# Antibody recognition of a DUF3850 domain-containing protein

The starting design was an antibody Fv set against a DUF3850 domain-containing protein, possibly one domain of it. All structures and outcomes here were computed, and experiments might show otherwise.

Target: MEHFLKIQPQYFEEVRNGNKSFEIRKNDRDFKVGDTLYLQEYNPLAQEYTGEVVKREITYITNYAQQENYIVMAIV

Starting design: VH: QVQLQESGAGLVKPSETLSLTCGVAGGSVRAHLWSWIRQPPGKGLEWIGEILGDIYDSYNPSLKSRVTISVDTSKSQFSLKLSSVTAADTAVYYCARVEYTDSDSHYFAYWGQGTLVTVSS VL: DIQMTQSPSILSASVGDRVTITCRASQSIKLYVAWYQQKPGKAPTLVIYDTNKLHSGVPSRFSGTESGTEFTLTISSLQPDDFATYYCQQHSNGVYTFGQGTKLEIK

Modelled complex:
């Protein structure tokens, strides 16, 4: 399943360069291992997409030690 | 404010390729998902496909073998090609911008005015 | 893959009436539906998104609800400008489907 998500520029750069291999999100989309993420770089103050996007696959999910309905997703 | 405008030949011969472009003003063509939607005269709406930059596309399964959507960032345009057309492909063709919510609702708030394409010999 | 069956196909009504238009999804999964209004010779315009949220500039007499696999567009007090064709639309797994449309006509 494909998910389109906004990601702020500072986090986008870390995902794109490989330093950040995870996402923490509220699970309001029923994310599952094997799903595809299209992370669109988005500046919330300007309310604009920059036009940059990165594609990742979810490889592992846990809610351990998280607030209710939050998950940590490992992504490649 | 984003504005969309369809353009292309209004008459296409059977078995040939229908080719349309959508000009995008007031926004970045690379920054959004874009769709083509068609409506045969007197009939309902049919989604054709969507595209995000050069990284993602999805097509109506019933049309997938004949459809290509592409983006030209330098011209601020995206395009539709539909091959091997028949009279059944006669329709008004719309381009539209896809919006999505945090809950994964996808919908069309911005539409072009539509262009009629007639398939006739 | 998911079909949206819209009813009625034609609805005759008078100004001031409360009208409802329904779409039924072919599968029992969680969906979010949009509703569009289309007048002859014009592109569709968004009325409702996310099942029950009113698009900017749309009069408050329009509303959307759901119950199970049924999605409903309601106009609480029909105005002359509301005579048009209405479509529901869903998205799941990268595919969009529209209902067949409901023509709302003056009685």
């Amino acid at each position: 399943m494909e998910h389109f998500l906004k990601i702020q520029p500072q986090y986008f750069e870390e995902v794109r360069n490989g330093n950040k291999s995870f996402e923490i999100r509220k699970n309001d989309r029923d994310f599952k291992v094997g799903d595809t993420l299209y992370l669109q770089e988005y500046n919330p103050l300007a309310q604009e997409y920059t036009g940059e996007v990165v594609k990742r696959e979810i490889t592992y999910i846990t809610n351990y030690a998280q607030q209710e309905n939050y998950i940590v997703m490992a992504i490649v | 404010q984003v504005q969309l405008q369809e353009s292309g030949a209004g008459l296409v011969k059977p078995s040939e390729t229908l080719s349309l472009t959508c000009g995008v003003a007031g926004g970045s063509v690379r920054a959004h998902l874009w769709s083509w939607i068609r409506q045969p005269p007197g009939k309902g709406l049919e989604w054709i496909g969507e595209i995000l930059g050069d990284i993602y596309d999805s097509y109506n399964p019933s049309l997938k073998s004949r459809v290509t959507i592409s983006v030209d960032t330098s011209k601020s345009q995206f395009s539709l090609k539909l091959s091997s057309v028949t009279a059944a492909d006669t329709a008004v063709y719309y381009c539209a911008r896809v919006e999505y919510t945090d809950s994964d609702s996808h919908y069309f708030a911005y539409w072009g005015q539509g262009t009629l394409v007639t398939v006739s010999s | 893959d998911i079909q949206m069956t819209q009813s009625p196909s034609i609805l005759s009504a008078s100004v001031g009436d409360r009208v409802t238009i329904t779409c039924r999804a072919s599968q029992s999964i969680k969906l979010y539906v949009a509703w569009y209004q289309q007048k002859p010779g014009k592109a569709p315009t968004l009325v409702i998104y996310d099942t029950n949220k009113l698009h900017s500039g749309v009069p408050s007499r329009f509303s959307g609800t759901e119950s199970g696999t049924e999605f409903t567009l309601t106009i609480s007090s029909l105005q002359p400008d509301d005579f048009a064709t209405y479509y529901c639309q869903q998205h799941s797994n990268g595919v969009y489907t529209f209902g067949q449309g409901t023509k709302l006509e003056i009685k």

Numbering is sequential along each chain. Antibody residues carry H: (heavy) or L: (light), and target residues have no prefix.

The heavy chain lay across the target's strands. H:L33, H:L52, H:Y56, H:Y100 and H:H106 gathered around F4, while H:I55 rested on Y38, V53 and K55. CDR-H1 met Y49 and hydrogen-bonded to Q40 and G51. In CDR-H3, H:D104 formed a salt bridge with the loop residue R29.

Trial 1. H:Y100K/L:Y32L was predicted to bind more tightly and became the working design. In CDR-H3, lysine kept the tyrosine's contact with F4 and hydrogen bond to Q40, but lost the bond to Y49. Nearby backbone bonds to R29 also disappeared. Neither residue at L:32, in CDR-L1, steadily touched the target. The contacts did not explain the gain or assign it to either edit.

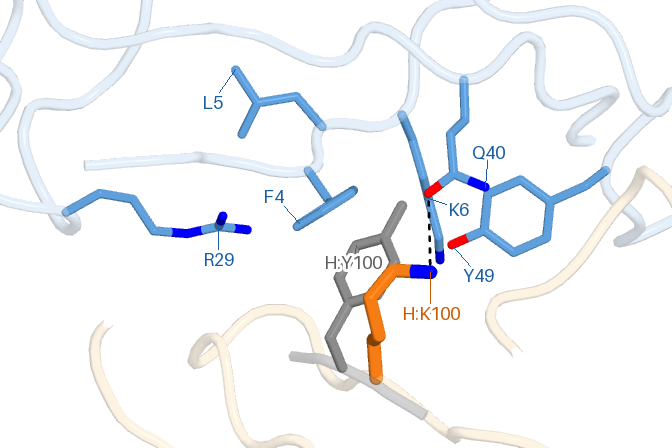
H:Y100K near F4, Q40 and Y49, with the old side chain gray, the new one orange and target residues blue. In every panel, a dashed line is a polar contact in that particular model; the text counts only contacts that most of the models share.

Trial 2. H:L52D/H:Y56S was expected to hurt greatly. In CDR-H2, the leucine had covered F4, Q40 and V53, and the tyrosine E2, F4 and Y38. The variant could not be placed reliably, plausibly because small polar groups cover such a nonpolar surface poorly.

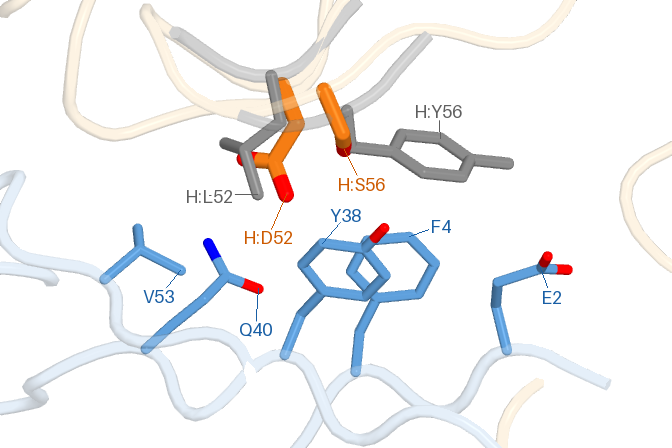
H:L52D/H:Y56S laid onto the earlier pose, beside F4, Y38 and V53.

Trial 3. With H:L52S/H:Y56I, predicted binding was much weaker. No dependable pose emerged. A nonpolar side chain at H:56 apparently could not make up for losing both the leucine and the aromatic ring beside F4.

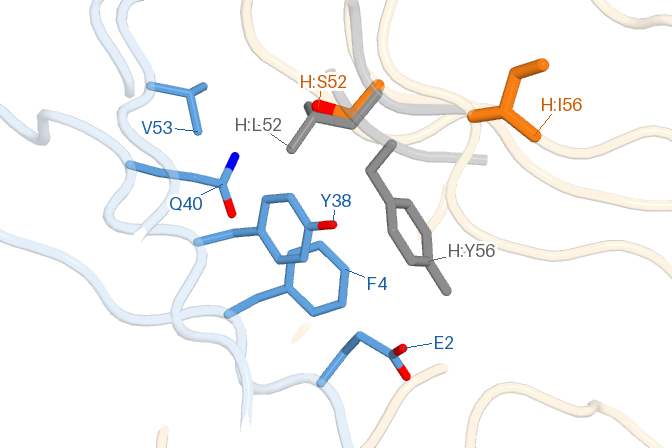
H:L52S/H:Y56I superimposed on the earlier pose, near F4, Y38 and Q40.

Trial 4. H:L33W/H:T101E was computed to be strongly unfavorable. H:L33 in CDR-H1 had rested on F4, while H:T101 in CDR-H3 had grazed R29. Tryptophan may have crowded the cluster around F4, but the variant's placement was uncertain and the glutamate could have contributed.

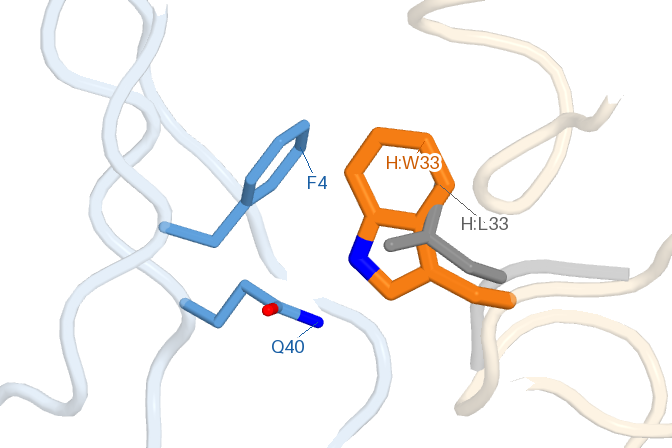
H:L33W laid onto the earlier pose, beside F4 and Q40.

Trial 5. H:K100L left predicted binding about the same, and lysine stayed. Leucine preserved the contact with F4 but gave up the hydrogen bond to Q40, suggesting that this bond was dispensable here.

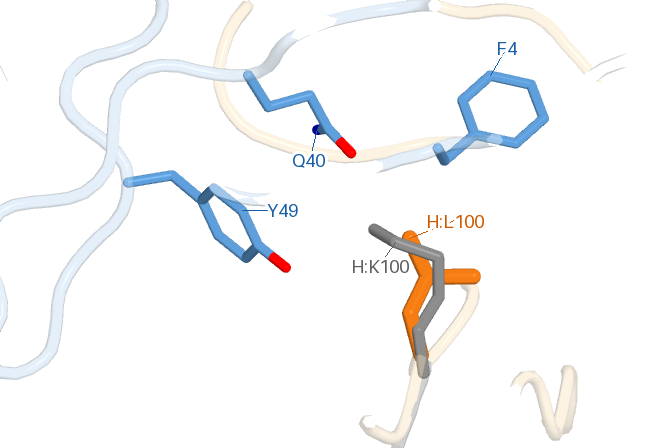
H:K100L with F4, Q40 and Y49.

Trial 6. H:I55V/H:Y56F was predicted to bind more weakly. Phenylalanine retained the tyrosine's partners. At H:55, also in CDR-H2, isoleucine had spanned Y38, V53, V54 and K55, whereas valine reached only V53. Reduced packing was a likely cause, although the missing hydroxyl was not tested separately.

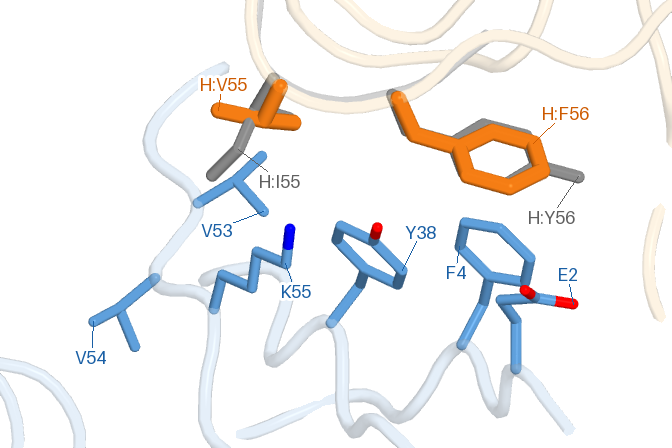
H:I55V/H:Y56F near F4, Y38, V53 and K55.

Trial 7. H:I55D was expected to hurt. Aspartate likewise touched only V53 and formed no salt bridge with K55. This stretch of strand seemed to favor nonpolar bulk over a short side chain of complementary charge.

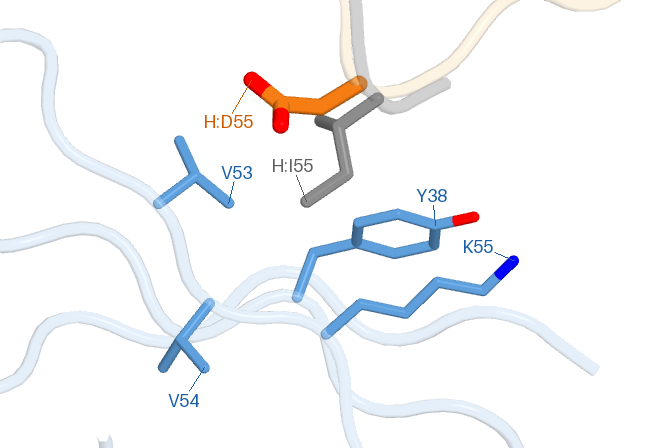
H:I55D beside Y38, V53, V54 and K55.

Trial 8. H:S103K was computed to be favorable and joined the working design. The CDR-H3 serine had made no steady contact, while lysine brushed D28 and R29. H:D102 regained its backbone bond to R29 but came close to the like-charged D28, and H:D104 reached M1. The added positive charge may have helped this acidic loop settle near D28.

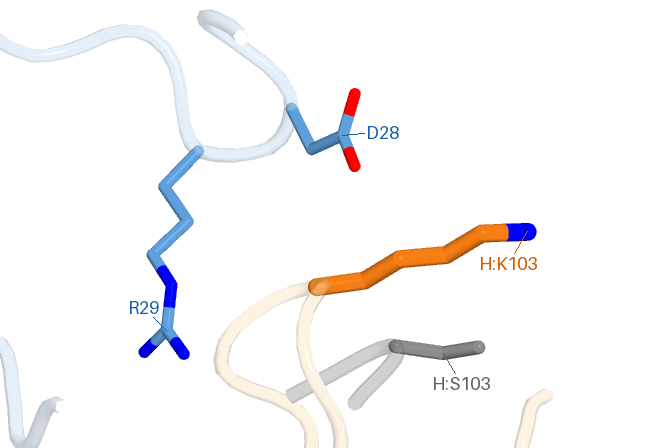
H:S103K beside D28 and R29.

Trial 9. After the reversion H:K100Y, predicted binding was weaker. Tyrosine added packing against L5 and Q40 and a hydrogen bond to Y49, but H:L52 lost V53 and H:I55 lost V54. Accommodating the ring may have shifted CDR-H2, at a cost that the new contacts did not repay.

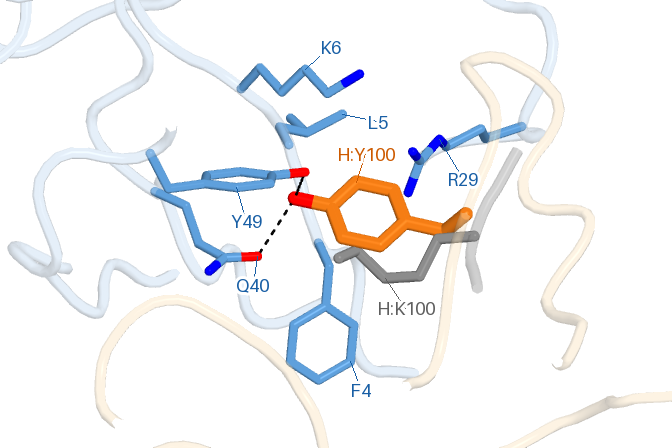
H:K100Y among F4, L5, Q40 and Y49.

Trial 10. H:G53A/L:L32Y was computed to be roughly neutral and was not kept. Alanine gave CDR-H2 a faint contact with V53 that glycine had lacked, while H:L52 lost its own. H:R30 gained a hydrogen bond to the G51 backbone, perhaps in compensation. L:32 still had no steady partner.

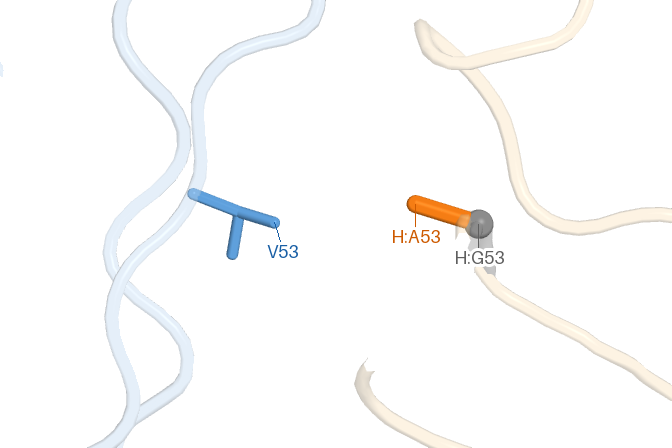
H:G53A next to V53.

Trial 11. L:G94S made little difference to predicted binding, so glycine remained. Serine turned a glancing CDR-L3 contact with E2 into a hydrogen bond. Such a bond may only replace those that both groups would otherwise make with water.

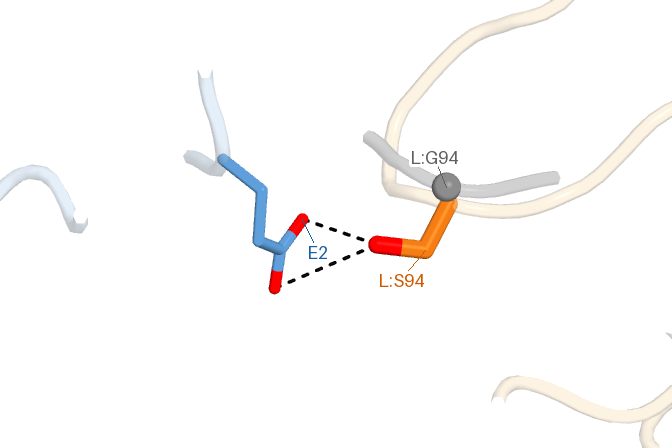
L:G94S next to E2.

Trial 12. H:K100Y/H:T101G was predicted to bind more tightly, and both edits entered the working design. Tyrosine kept the lysine's bond to Q40 and extended its packing from F4 to Q40 and Y49. Glycine gave up the threonine's light touch on R29, and H:D102 lost both its bond to R29 and its close approach to D28. Only the glycine distinguished this variant from trial 9. Its flexibility may have let the ring fit while CDR-H2 stayed seated.

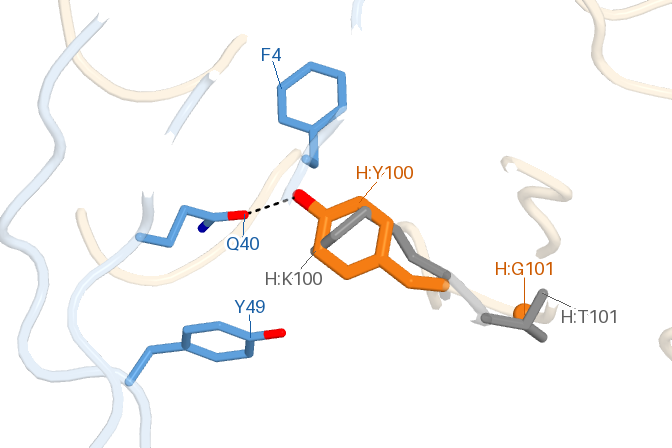
H:K100Y/H:T101G with F4, Q40 and Y49.

Trial 13. H:K103T/L:L32Y was expected to hurt severely. Threonine skimmed D28 and R29 as lysine had, and neither residue at L:32 engaged the target, so the contacts left the drop unexplained. Losing the positive charge near D28 would fit trial 8, but the edits were not separated.

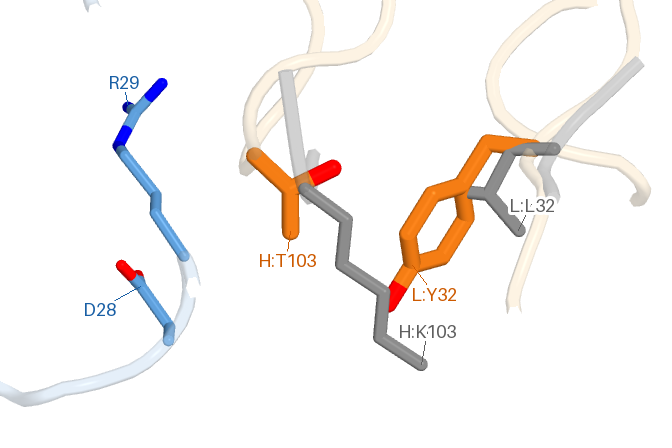
H:K103T/L:L32Y, with D28 and R29 drawn.

Trial 14. H:D104Q was computed to be unfavorable. Glutamine still lay against the target's H3 and R29, but lost the salt bridge to R29, the hydrogen bond to H3 and the contact with M1. A neutral amide was apparently a poor substitute for a carboxylate facing arginine.

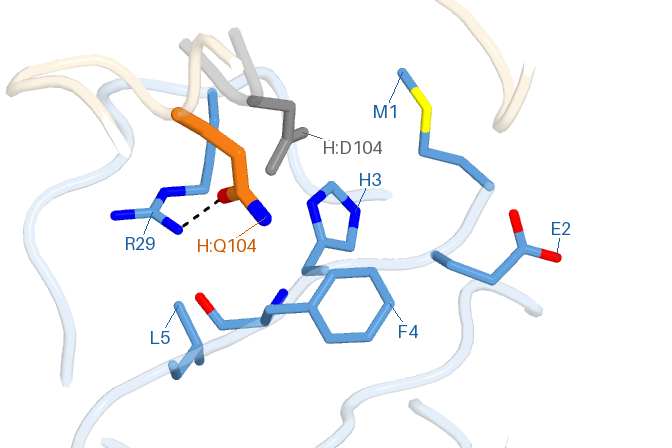
H:D104Q among target residues M1, H3 and R29.

Trial 15. Predicted binding was weaker with H:L52F. Phenylalanine kept the leucine's partners, and L:N93 gained M1, but H:A31 lost Q40 and Y49 while H:I55 lost V54. The larger ring may have pushed its neighbors away from the target.

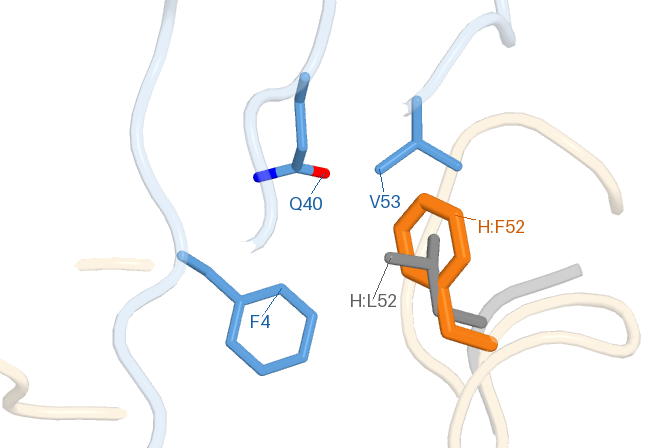
H:L52F beside F4, Q40 and V53.

Trial 16. H:I55R/H:K103Q was predicted to bind more weakly. Arginine retained V53 and hydrogen-bonded to the G51 backbone, but left Y38, V54 and K55. Q40 also lost its contacts with H:A31 and H:L52. Glutamine grazed D28 and R29 without the lysine's charge, so either edit could have contributed.

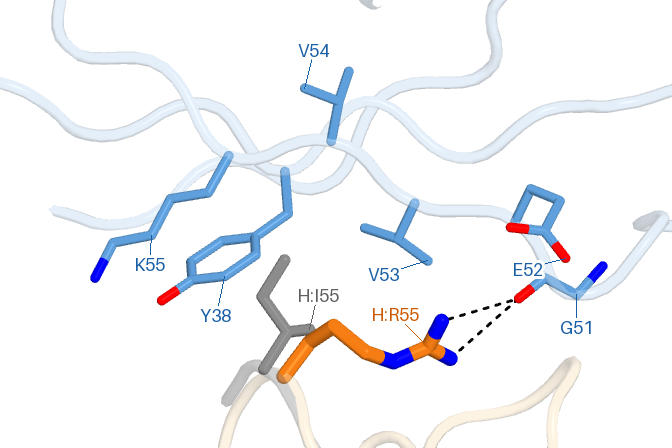
H:I55R near Y38, G51, V53 and K55.

The best design came from trial 12 and was predicted to bind far more tightly than the start, with a confidently modelled interface. Its net edits were H:T101G/H:S103K/L:Y32L, since H:100 had returned to tyrosine.

Final design: VH: QVQLQESGAGLVKPSETLSLTCGVAGGSVRAHLWSWIRQPPGKGLEWIGEILGDIYDSYNPSLKSRVTISVDTSKSQFSLKLSSVTAADTAVYYCARVEYGDKDSHYFAYWGQGTLVTVSS VL: DIQMTQSPSILSASVGDRVTITCRASQSIKLLVAWYQQKPGKAPTLVIYDTNKLHSGVPSRFSGTESGTEFTLTISSLQPDDFATYYCQQHSNGVYTFGQGTKLEIK

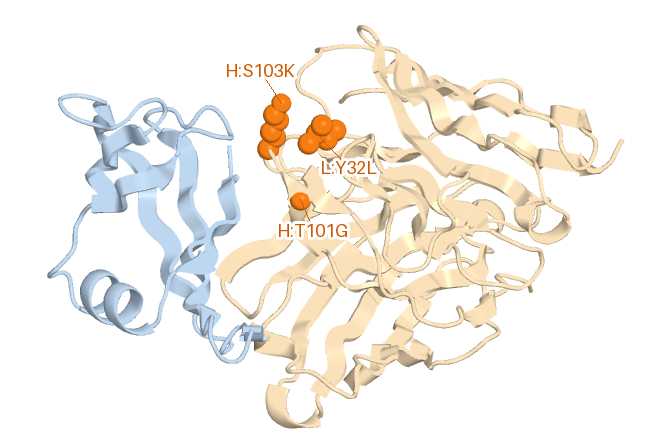
The final complex, with the target pale blue, the binder pale orange and side chains that differ from the start as orange spheres.

Against this target, the predictions favored a closely fitted nonpolar cover over F4 and the neighboring strands: leucines at H:33 and H:52, isoleucine at H:55 and tyrosine at H:56. H:A31, H:H32 and H:H106 also lined the interface but were never varied. Tyrosine was preferred at H:100 when glycine followed it, whereas lysine or leucine served better beside threonine. Near D28 and R29, the predictions favored lysine at H:103 and aspartate at H:104. Leucine at L:32 was retained, although its own effect was never isolated.

The predictions argued against shortening or charging H:55, enlarging H:52, shrinking H:52 and H:56 together, or neutralizing H:104. They also disfavored H:L33W/H:T101E and the paired edits that removed H:K103. An added hydrogen bond was no assurance of stronger predicted binding, especially when existing packing was lost.